The starting design is an antibody Fv, a paired heavy and light variable domain, set against a dihydroneopterin aldolase family protein from Ferroplasma sp. Every structure here is a computed model, and so is every verdict on whether binding rises, falls or holds.

Target sequence: MLDPARKYFHCTDRERAIFEAGIKLGGIFHQYIGVPVNEGNIKEISRAIEKSVSVQPFVKHVSVEINLGGQSTSFQYTSLSGEMMDVRLTVEYNGQVVRAGMHYVQDLNYPLMYLEE

Starting design: VH: EVQLVESGGGLIQPGGSLRLSCAASGFTVKTNDMSWVRQAPGKGLEWVSVIRVSNFIFYADSVKGRFTISRDNSKNTLYLQMSSLRAEDTAVYYCARVDDYAMDYWGQGTMVTVSS VL: DIQMTQSPFTLSASVGDRVTITCRASQSFNIQVNWYQQKPGKAPKLLIYATNNLYSGVPSRFSGSESGTDFTLTISSLQPEDFATYYCQQHDHGVYTFGQGTKVEIK

A model of the two together, with the target as the first chain:
Amino acid sequence: MLDPARKYFHCTDRERAIFEAGIKLGGIFHQYIGVPVNEGNIKEISRAIEKSVSVQPFVKHVSVEINLGGQSTSFQYTSLSGEMMDVRLTVEYNGQVVRAGMHYVQDLNYPLMYLEE
Amino acid sequence: EVQLVESGGGLIQPGGSLRLSCAASGFTVKTNDMSWVRQAPGKGLEWVSVIRVSNFIFYADSVKGRFTISRDNSKNTLYLQMSSLRAEDTAVYYCARVDDYAMDYWGQGTMVTVSS
Amino acid sequence: DIQMTQSPFTLSASVGDRVTITCRASQSFNIQVNWYQQKPGKAPKLLIYATNNLYSGVPSRFSGSESGTDFTLTISSLQPEDFATYYCQQHDHGVYTFGQGTKVEIK
């Protein structure tokens, strides 16, 4: 059995894939907000987040891009916030592929997590 | 029907400036990732720049500081402002729509020649 | 930085042949590869996205696969319209990289 937790889920495989995508996006946002970042470490931080997410089950691909938007403190760093992130995530569960993402949507003034087609 | 039509190419002297346009139809530039890709005569494809739906912008090292990607959502048009042009910038410039990091629609290209 | 090395540079084949083109990535972590076809004087066309997914309208004789750092485009039975140049492409943190290209020619 490829999924030892299958018996705890009473949903379709597509519903499971969507649920897993949501959990992963939520984790990316809540686990990494506040991390010190600057132009010198953006790539390493992005890679670390991607590696952490990629070891989790059902993750097919994840891309994390960080843009500081010119923010900095007197000490030449800032704290990572949702508006600085552009995340794309692909989850595959039992042949069902779900694409999801997160980025700041200015119209909503909100770092929105969303599903793609 | 998705279409991308590039324009603004031509012959320019080294050190000059040129702005390329890419008119889009059948989709909205504002809500899609958009990219420029170039191809020197007889050579392979070289990525130039991307603007993401998030408005994050990235450039190839070879053009960083000299080229600026932008879009005008009211005209549904993507731009590439090129300055400090060099002979090695001579290429056909393609506009492309990006979906999940793949370029699924391409324009016909516009030729830029940088020569004395 | 992730580098892509595409091989072969040129390939001679006959109609009906099985054709294999390879791109090697400098690392295997979190890499997906897209494949494009380009005919002379034309813009490229997407064939395969996310390593092994056939783009809409592309014939089923095209397929993509990976093994370690090797990403492969296969044409199971070459047709006359498949003589073209093929490119692989990847993305990493906003940077897009194309392979050098493989020209498939008539033997």

Numbering runs sequentially along each chain, and binder residues are marked heavy or light. The heavy chain lies across the target's strands, with CDR-H2 around target E65, D86 and H103 and CDR-H3 reaching target H61, S63, R88 and R99. The light chain meets the helix bearing target S46, R47, E50, K51 and S54, along with the neighbouring strand. Each step alters the baseline, the best design so far.

The first step is light G94->P in CDR-L3, where the glycine backbone hydrogen-bonds to target E65. This variant is predicted to bind worse than the baseline. Proline only grazes E65, and heavy R52, S54 and F56 lose contacts too. Proline has no backbone NH to donate and restricts the loop's shape, either of which could explain the loss.

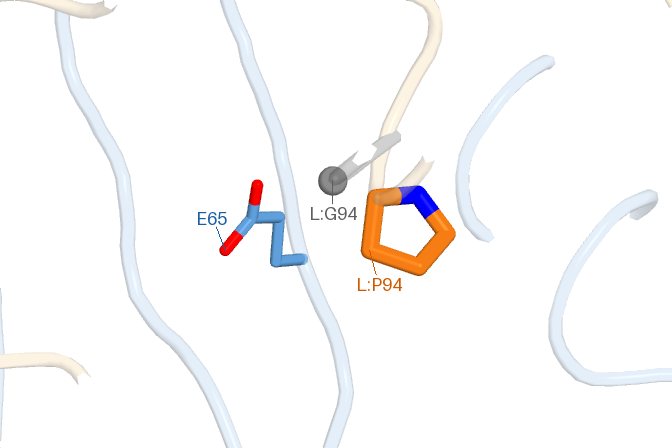
Light G94->P beside target E65, with the old side chain gray, the new one orange and target residues blue. Here and below, any dashes link polar atoms that lie close in one sampled model; a bond that most other predictions lack is treated as absent in the text.

Next comes heavy R52->N + heavy F56->Y in CDR-H2. The arginine forms salt bridges with target E65 and D86, while the phenylalanine rests against target E65 to N67 and M84 to D86. After these replacements, the binder is expected to hold the target far more loosely than the baseline does. No reliable bound arrangement emerges, so the damage cannot be divided between the lost charge and the added hydroxyl.

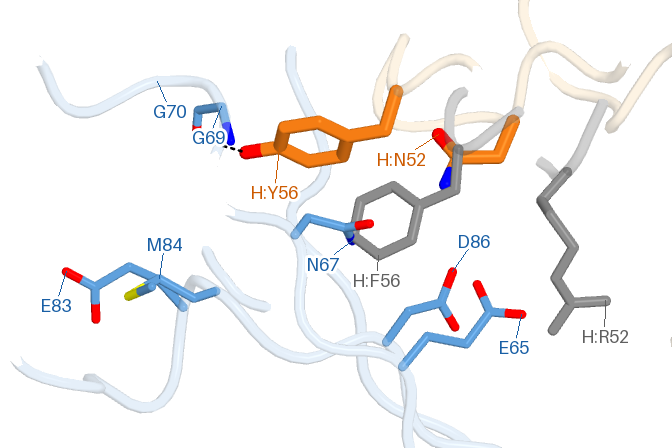
Heavy R52->N + heavy F56->Y, with target E65, N67, M84 and D86 among the residues drawn.

Heavy N55->K changes a CDR-H2 residue that has no lasting contact with the target. In predicted binding, it is a step backward. The lysine does gain a hydrogen bond to target Q106, so the contacts leave the decline unexplained. An extra bond does not guarantee a better design.

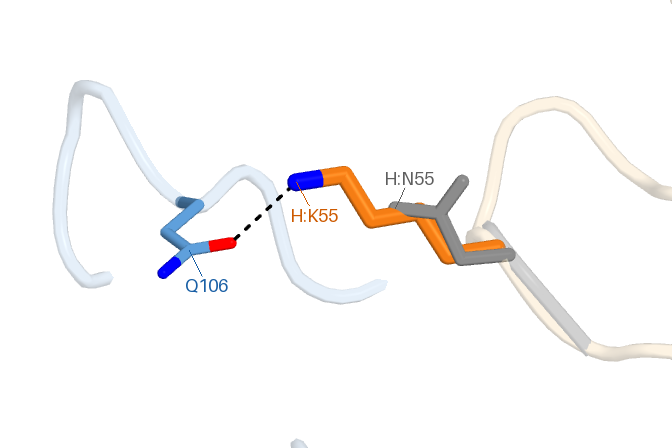
Heavy N55->K beside target Q106.

Heavy F58->L + heavy Y101->M replaces two aromatics. The first, in CDR-H2, lies against target E65; the second, in CDR-H3, touches target H61, S63 and R88 and hydrogen-bonds to S63. Computed affinity falls far below the baseline's, and the complex cannot be modelled with confidence. Flexible aliphatic side chains may be poor substitutes for flat rings here, though either replacement could be responsible.

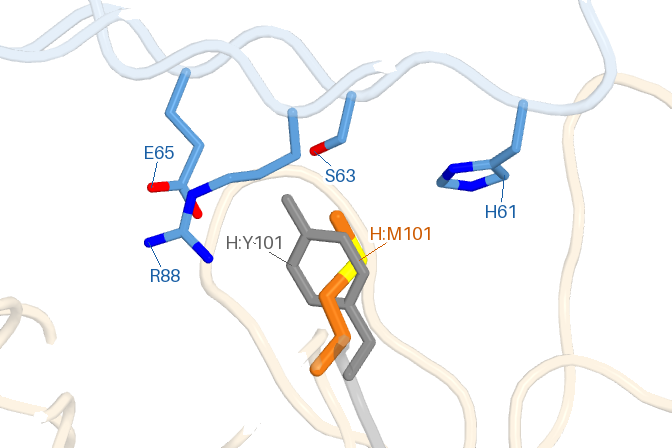
Heavy Y101->M with target H61, S63, E65 and R88.

Heavy S54->R changes a CDR-H2 serine that nestles against target D86 and H103 and hydrogen-bonds to D86. The variant is predicted to bind far worse, with no dependable placement on the target. Arginine might seem a natural partner for aspartate, but the likely problem is room: a long side chain may not fit where serine does.

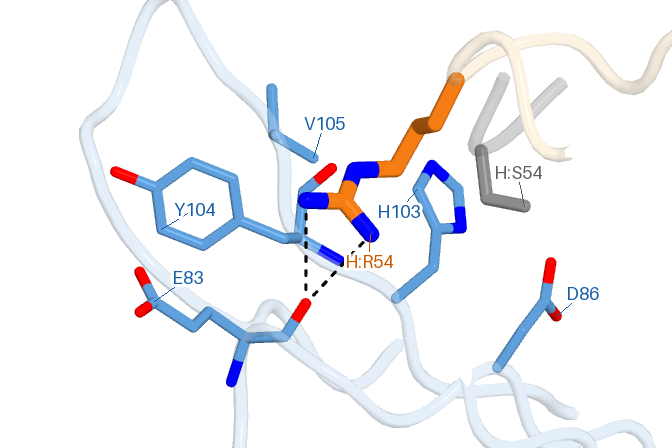
Heavy S54->R with target D86, H103 and their neighbours.

Heavy S54->T + heavy F56->T changes that same serine and the ring spanning target E65 to N67 and M84 to D86. The modelled hold on the target is looser than the baseline's. Heavy T54 keeps target H103 but loses D86, heavy T56 touches and hydrogen-bonds only to target N67, and heavy F58 loses target E65. The shrunken contact area is a plausible cause, although neither threonine is tested alone.

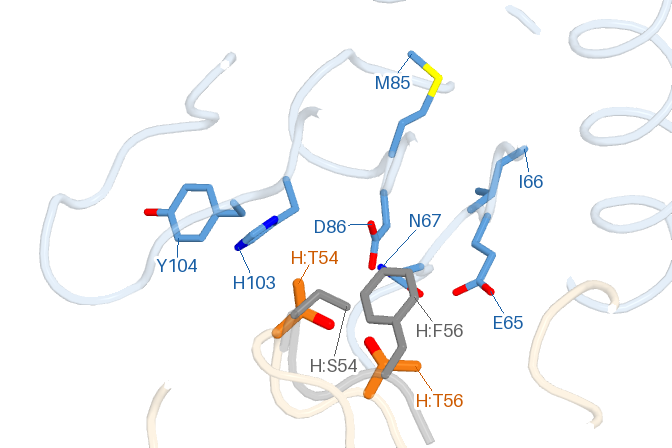
Heavy S54->T + heavy F56->T, with target E65, N67, D86 and H103 among the residues drawn.

Light Y49->E alters a framework residue that makes no consistent target contact. For predicted binding, this is neither a gain nor a loss. The glutamate finds no stable partner either, which probably explains why the added charge matters so little. The baseline keeps its tyrosine.

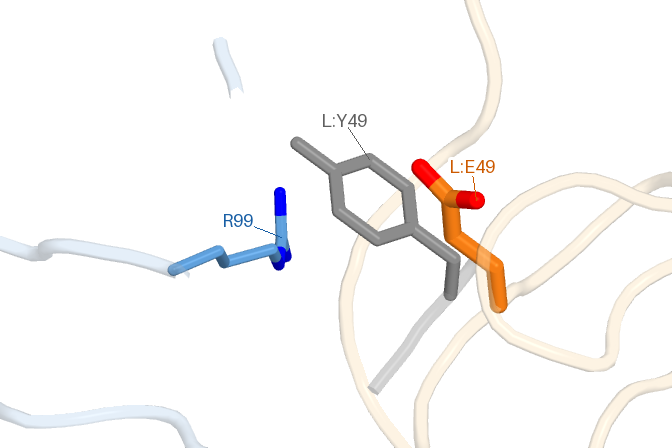
Light Y49->E with target R99.

Heavy R52->H + light F29->Y changes the arginine paired with target E65 and D86, and the CDR-L1 ring lying on target R47, E50, K51 and S54. Expected affinity stands about level with the baseline's. The histidine hydrogen-bonds to target E65, the tyrosine touches target E50 and K51 and bonds to their backbone, and light G94 loses its bond to E65. The arginine's salt bridges thus appear dispensable in this pairing, perhaps because new bonds compensate. The starting design remains the baseline.

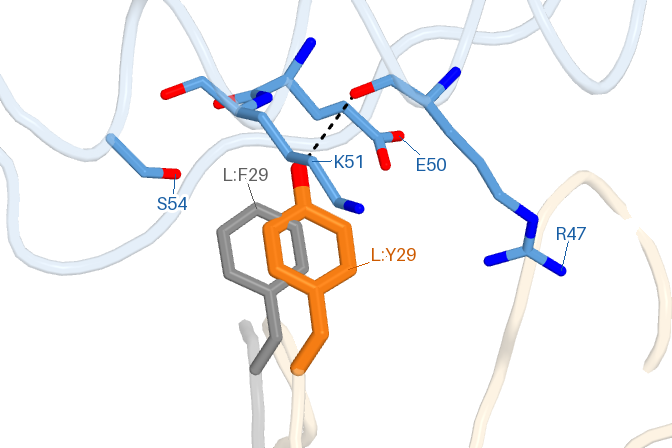
Light F29->Y with target R47, E50, K51 and S54.

Heavy D100->F replaces a CDR-H3 aspartate that touches target R99 and forms a salt bridge with it. This variant is predicted to bind better, and it becomes the baseline. The phenylalanine lies against target R88, R99 and E116, while heavy R52 loses its salt bridge to target D86. Charged side chains have nonpolar stems, and arginine also offers a flat face, so covering them with a ring plausibly earns more than an exposed ion pair does.

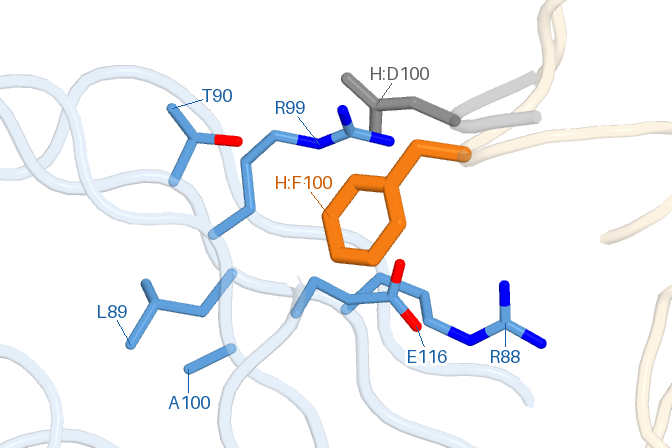
Heavy D100->F, with target R88, R99 and E116 among the residues drawn.

Heavy S54->F + heavy F58->W enlarges the serine beside target D86 and H103 and the ring on target E65. The binder is expected to hold on far more loosely than the baseline, and no trustworthy complex results. Crowding at heavy position 54 would fit the earlier arginine result, but the tryptophan may contribute too.

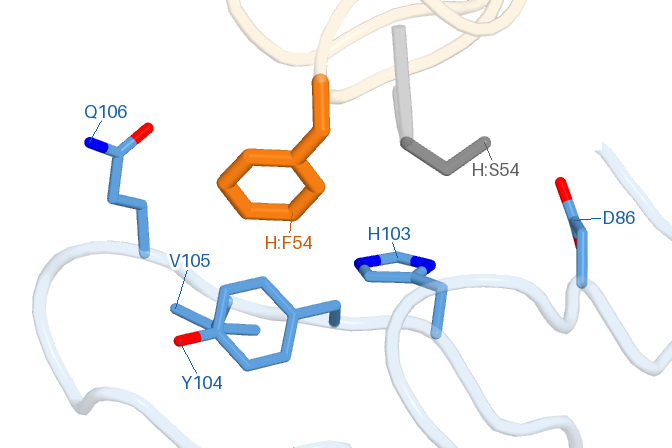
Heavy S54->F with target D86 and H103 through Q106.

Heavy F58->Y + light F29->I changes the ring on target E65 and the ring on the target helix from R47 to S54. Predicted binding shows no clear gain or loss, so neither replacement is kept. The tyrosine stays against E65 and adds a hydrogen bond to it, whereas the isoleucine has no lasting contact. A gain on the heavy chain may offset a loss on the light, or both effects may be small.

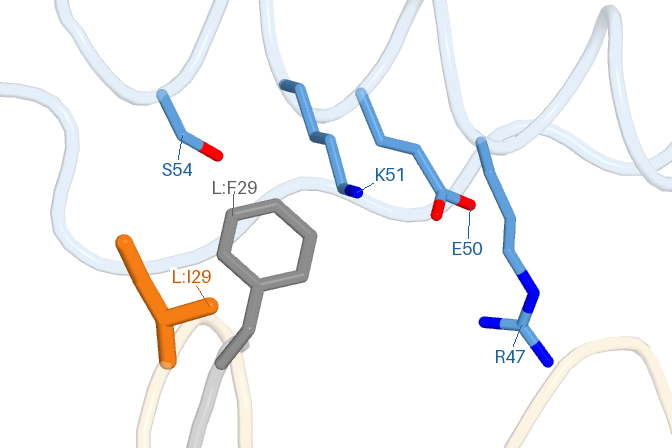
Light F29->I with target R47, E50, K51 and S54.

Heavy D33->Y + heavy S54->Y changes a CDR-H1 aspartate that forms a salt bridge with target R88, plus the serine bonded to target D86. Computed affinity drops far below the baseline's, and the binder's position becomes uncertain. Bulk at heavy position 54 is again a suspect, which leaves the value of the aspartate's salt bridge unresolved.

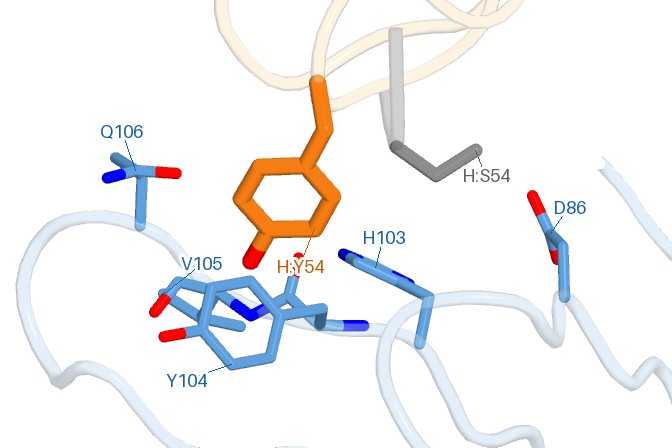
Heavy S54->Y, laid onto the earlier design's pose, with target D86 and H103 through Q106.

Heavy F56->Y now comes alone, adding a hydroxyl to the ring that covers target E65 to N67 and M84 to D86. The variant is predicted to bind worse. Tyrosine hydrogen-bonds to the backbone of target N67 and M84 but no longer packs against M84 or M85, and light F29 loses target E50. This patch seems to reward close nonpolar contact over added polar bonds, in keeping with the threonine variant.

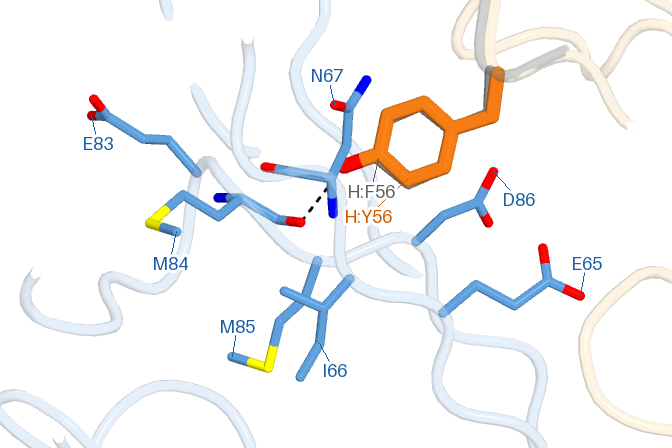
Heavy F56->Y with target E65 to N67 and E83 to D86.

Light D92->N removes the charge from a CDR-L3 aspartate that pairs with target R47 but also sits near the like-charged target E50. The predicted grip is looser than the baseline's. The binder settles into a different pose, with the asparagine hydrogen-bonded to target N67. The salt bridge probably helps position the light chain, outweighing any repulsion from E50.

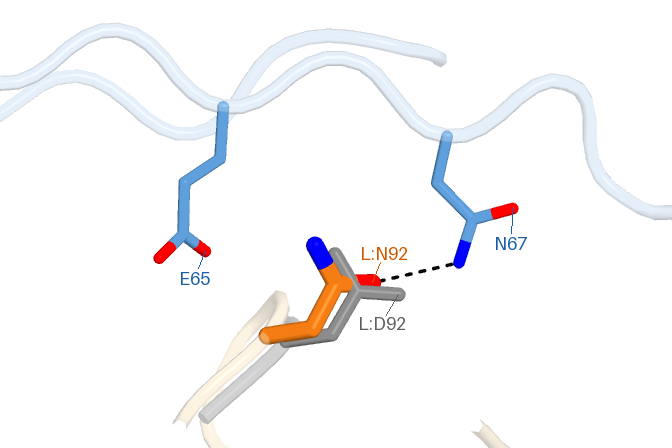
Light D92->N with target E65 and N67, the old binder laid onto the new pose.

Heavy K30->R + heavy F58->Y changes a CDR-H1 lysine, which in the current baseline forms a salt bridge with target D107, and the ring on target E65. In predicted binding, the pair is an improvement, and both replacements enter the baseline. Arginine keeps the salt bridge, and tyrosine again adds a hydrogen bond to E65 while staying packed against it. Either could help, since arginine offers a carboxylate a broader bonding surface, but neither is tested alone.

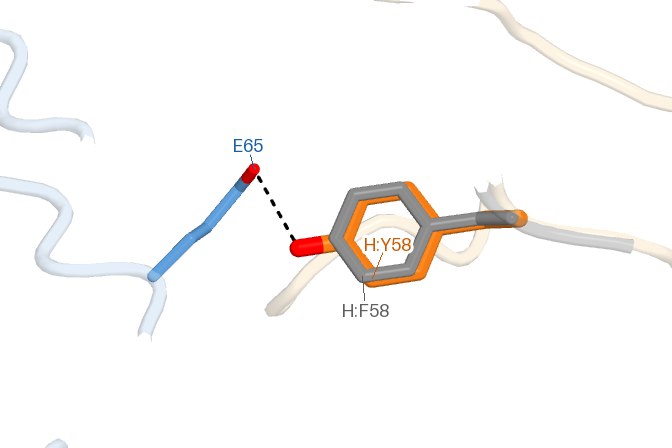
Heavy F58->Y beside target E65.

Light Q32->E + light H93->Y changes a CDR-L1 glutamine touching target H61 and a CDR-L3 histidine that contacts target S46 and E65 and hydrogen-bonds to target E50 and the V64 backbone. Modelled affinity lands far below the baseline's. The glutamate still touches H61. The tyrosine keeps the E50 bond and lies along target K43, S46, R47 and E50, but loses V64 and E65, and light H91 also loses its bond to E65. Loosening from that strand may explain the drop, though the new negative charge could share the blame.

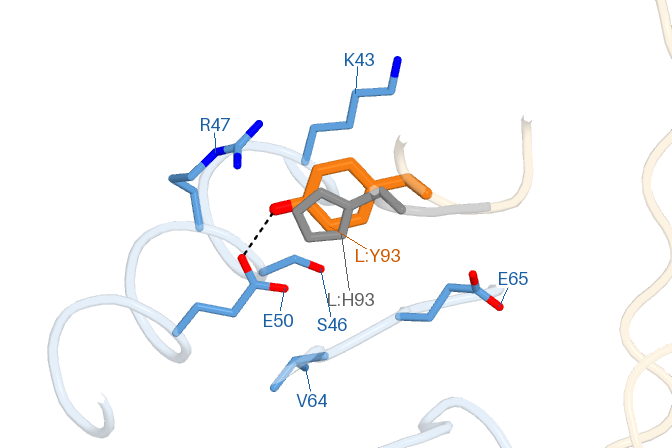
Light H93->Y with target K43, S46, R47, E50, V64 and E65.

The best design overall carries heavy K30->R + heavy F58->Y + heavy D100->F. It is predicted to bind far better than the start, with a confidently modelled interface.

Final design: VH: EVQLVESGGGLIQPGGSLRLSCAASGFTVRTNDMSWVRQAPGKGLEWVSVIRVSNFIYYADSVKGRFTISRDNSKNTLYLQMSSLRAEDTAVYYCARVDFYAMDYWGQGTMVTVSS VL: DIQMTQSPFTLSASVGDRVTITCRASQSFNIQVNWYQQKPGKAPKLLIYATNNLYSGVPSRFSGSESGTDFTLTISSLQPEDFATYYCQQHDHGVYTFGQGTKVEIK

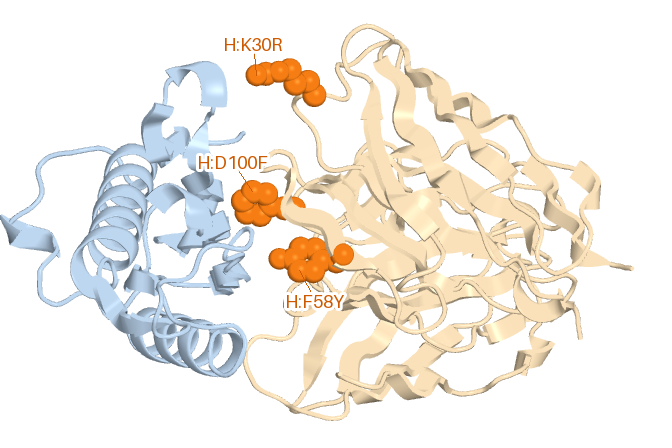
The whole final complex, with the target pale blue, the binder pale orange and the side chains that differ from the start as orange spheres.

Against this target, the predictions favor aromatic rings over the strands: phenylalanine at heavy 56 across target E65 to N67 and M84 to D86, phenylalanine at heavy 100 on target R88, R99 and E116, and retention of heavy Y101 by target S63. Target E65 is the polar hub, engaged by heavy R52 and Y58, light H91 and the backbone of light G94. Heavy 54 does best as a small serine bonded to target D86.

Around this core, the favored design matches charges, with heavy R30 facing target D107, heavy D33 and D99 facing target R88 and R99, and light D92 facing target R47. Of these, only light D92 is tested alone. Light H93 links the target's helix to its strand, while light 29 and 49 appear more forgiving.

The predictions argue against bulk at heavy 54, lysine at heavy 55, a hydroxyl at heavy 56, proline at light 94 and neutralizing light 92. New hydrogen bonds look most promising when they leave the existing packing intact.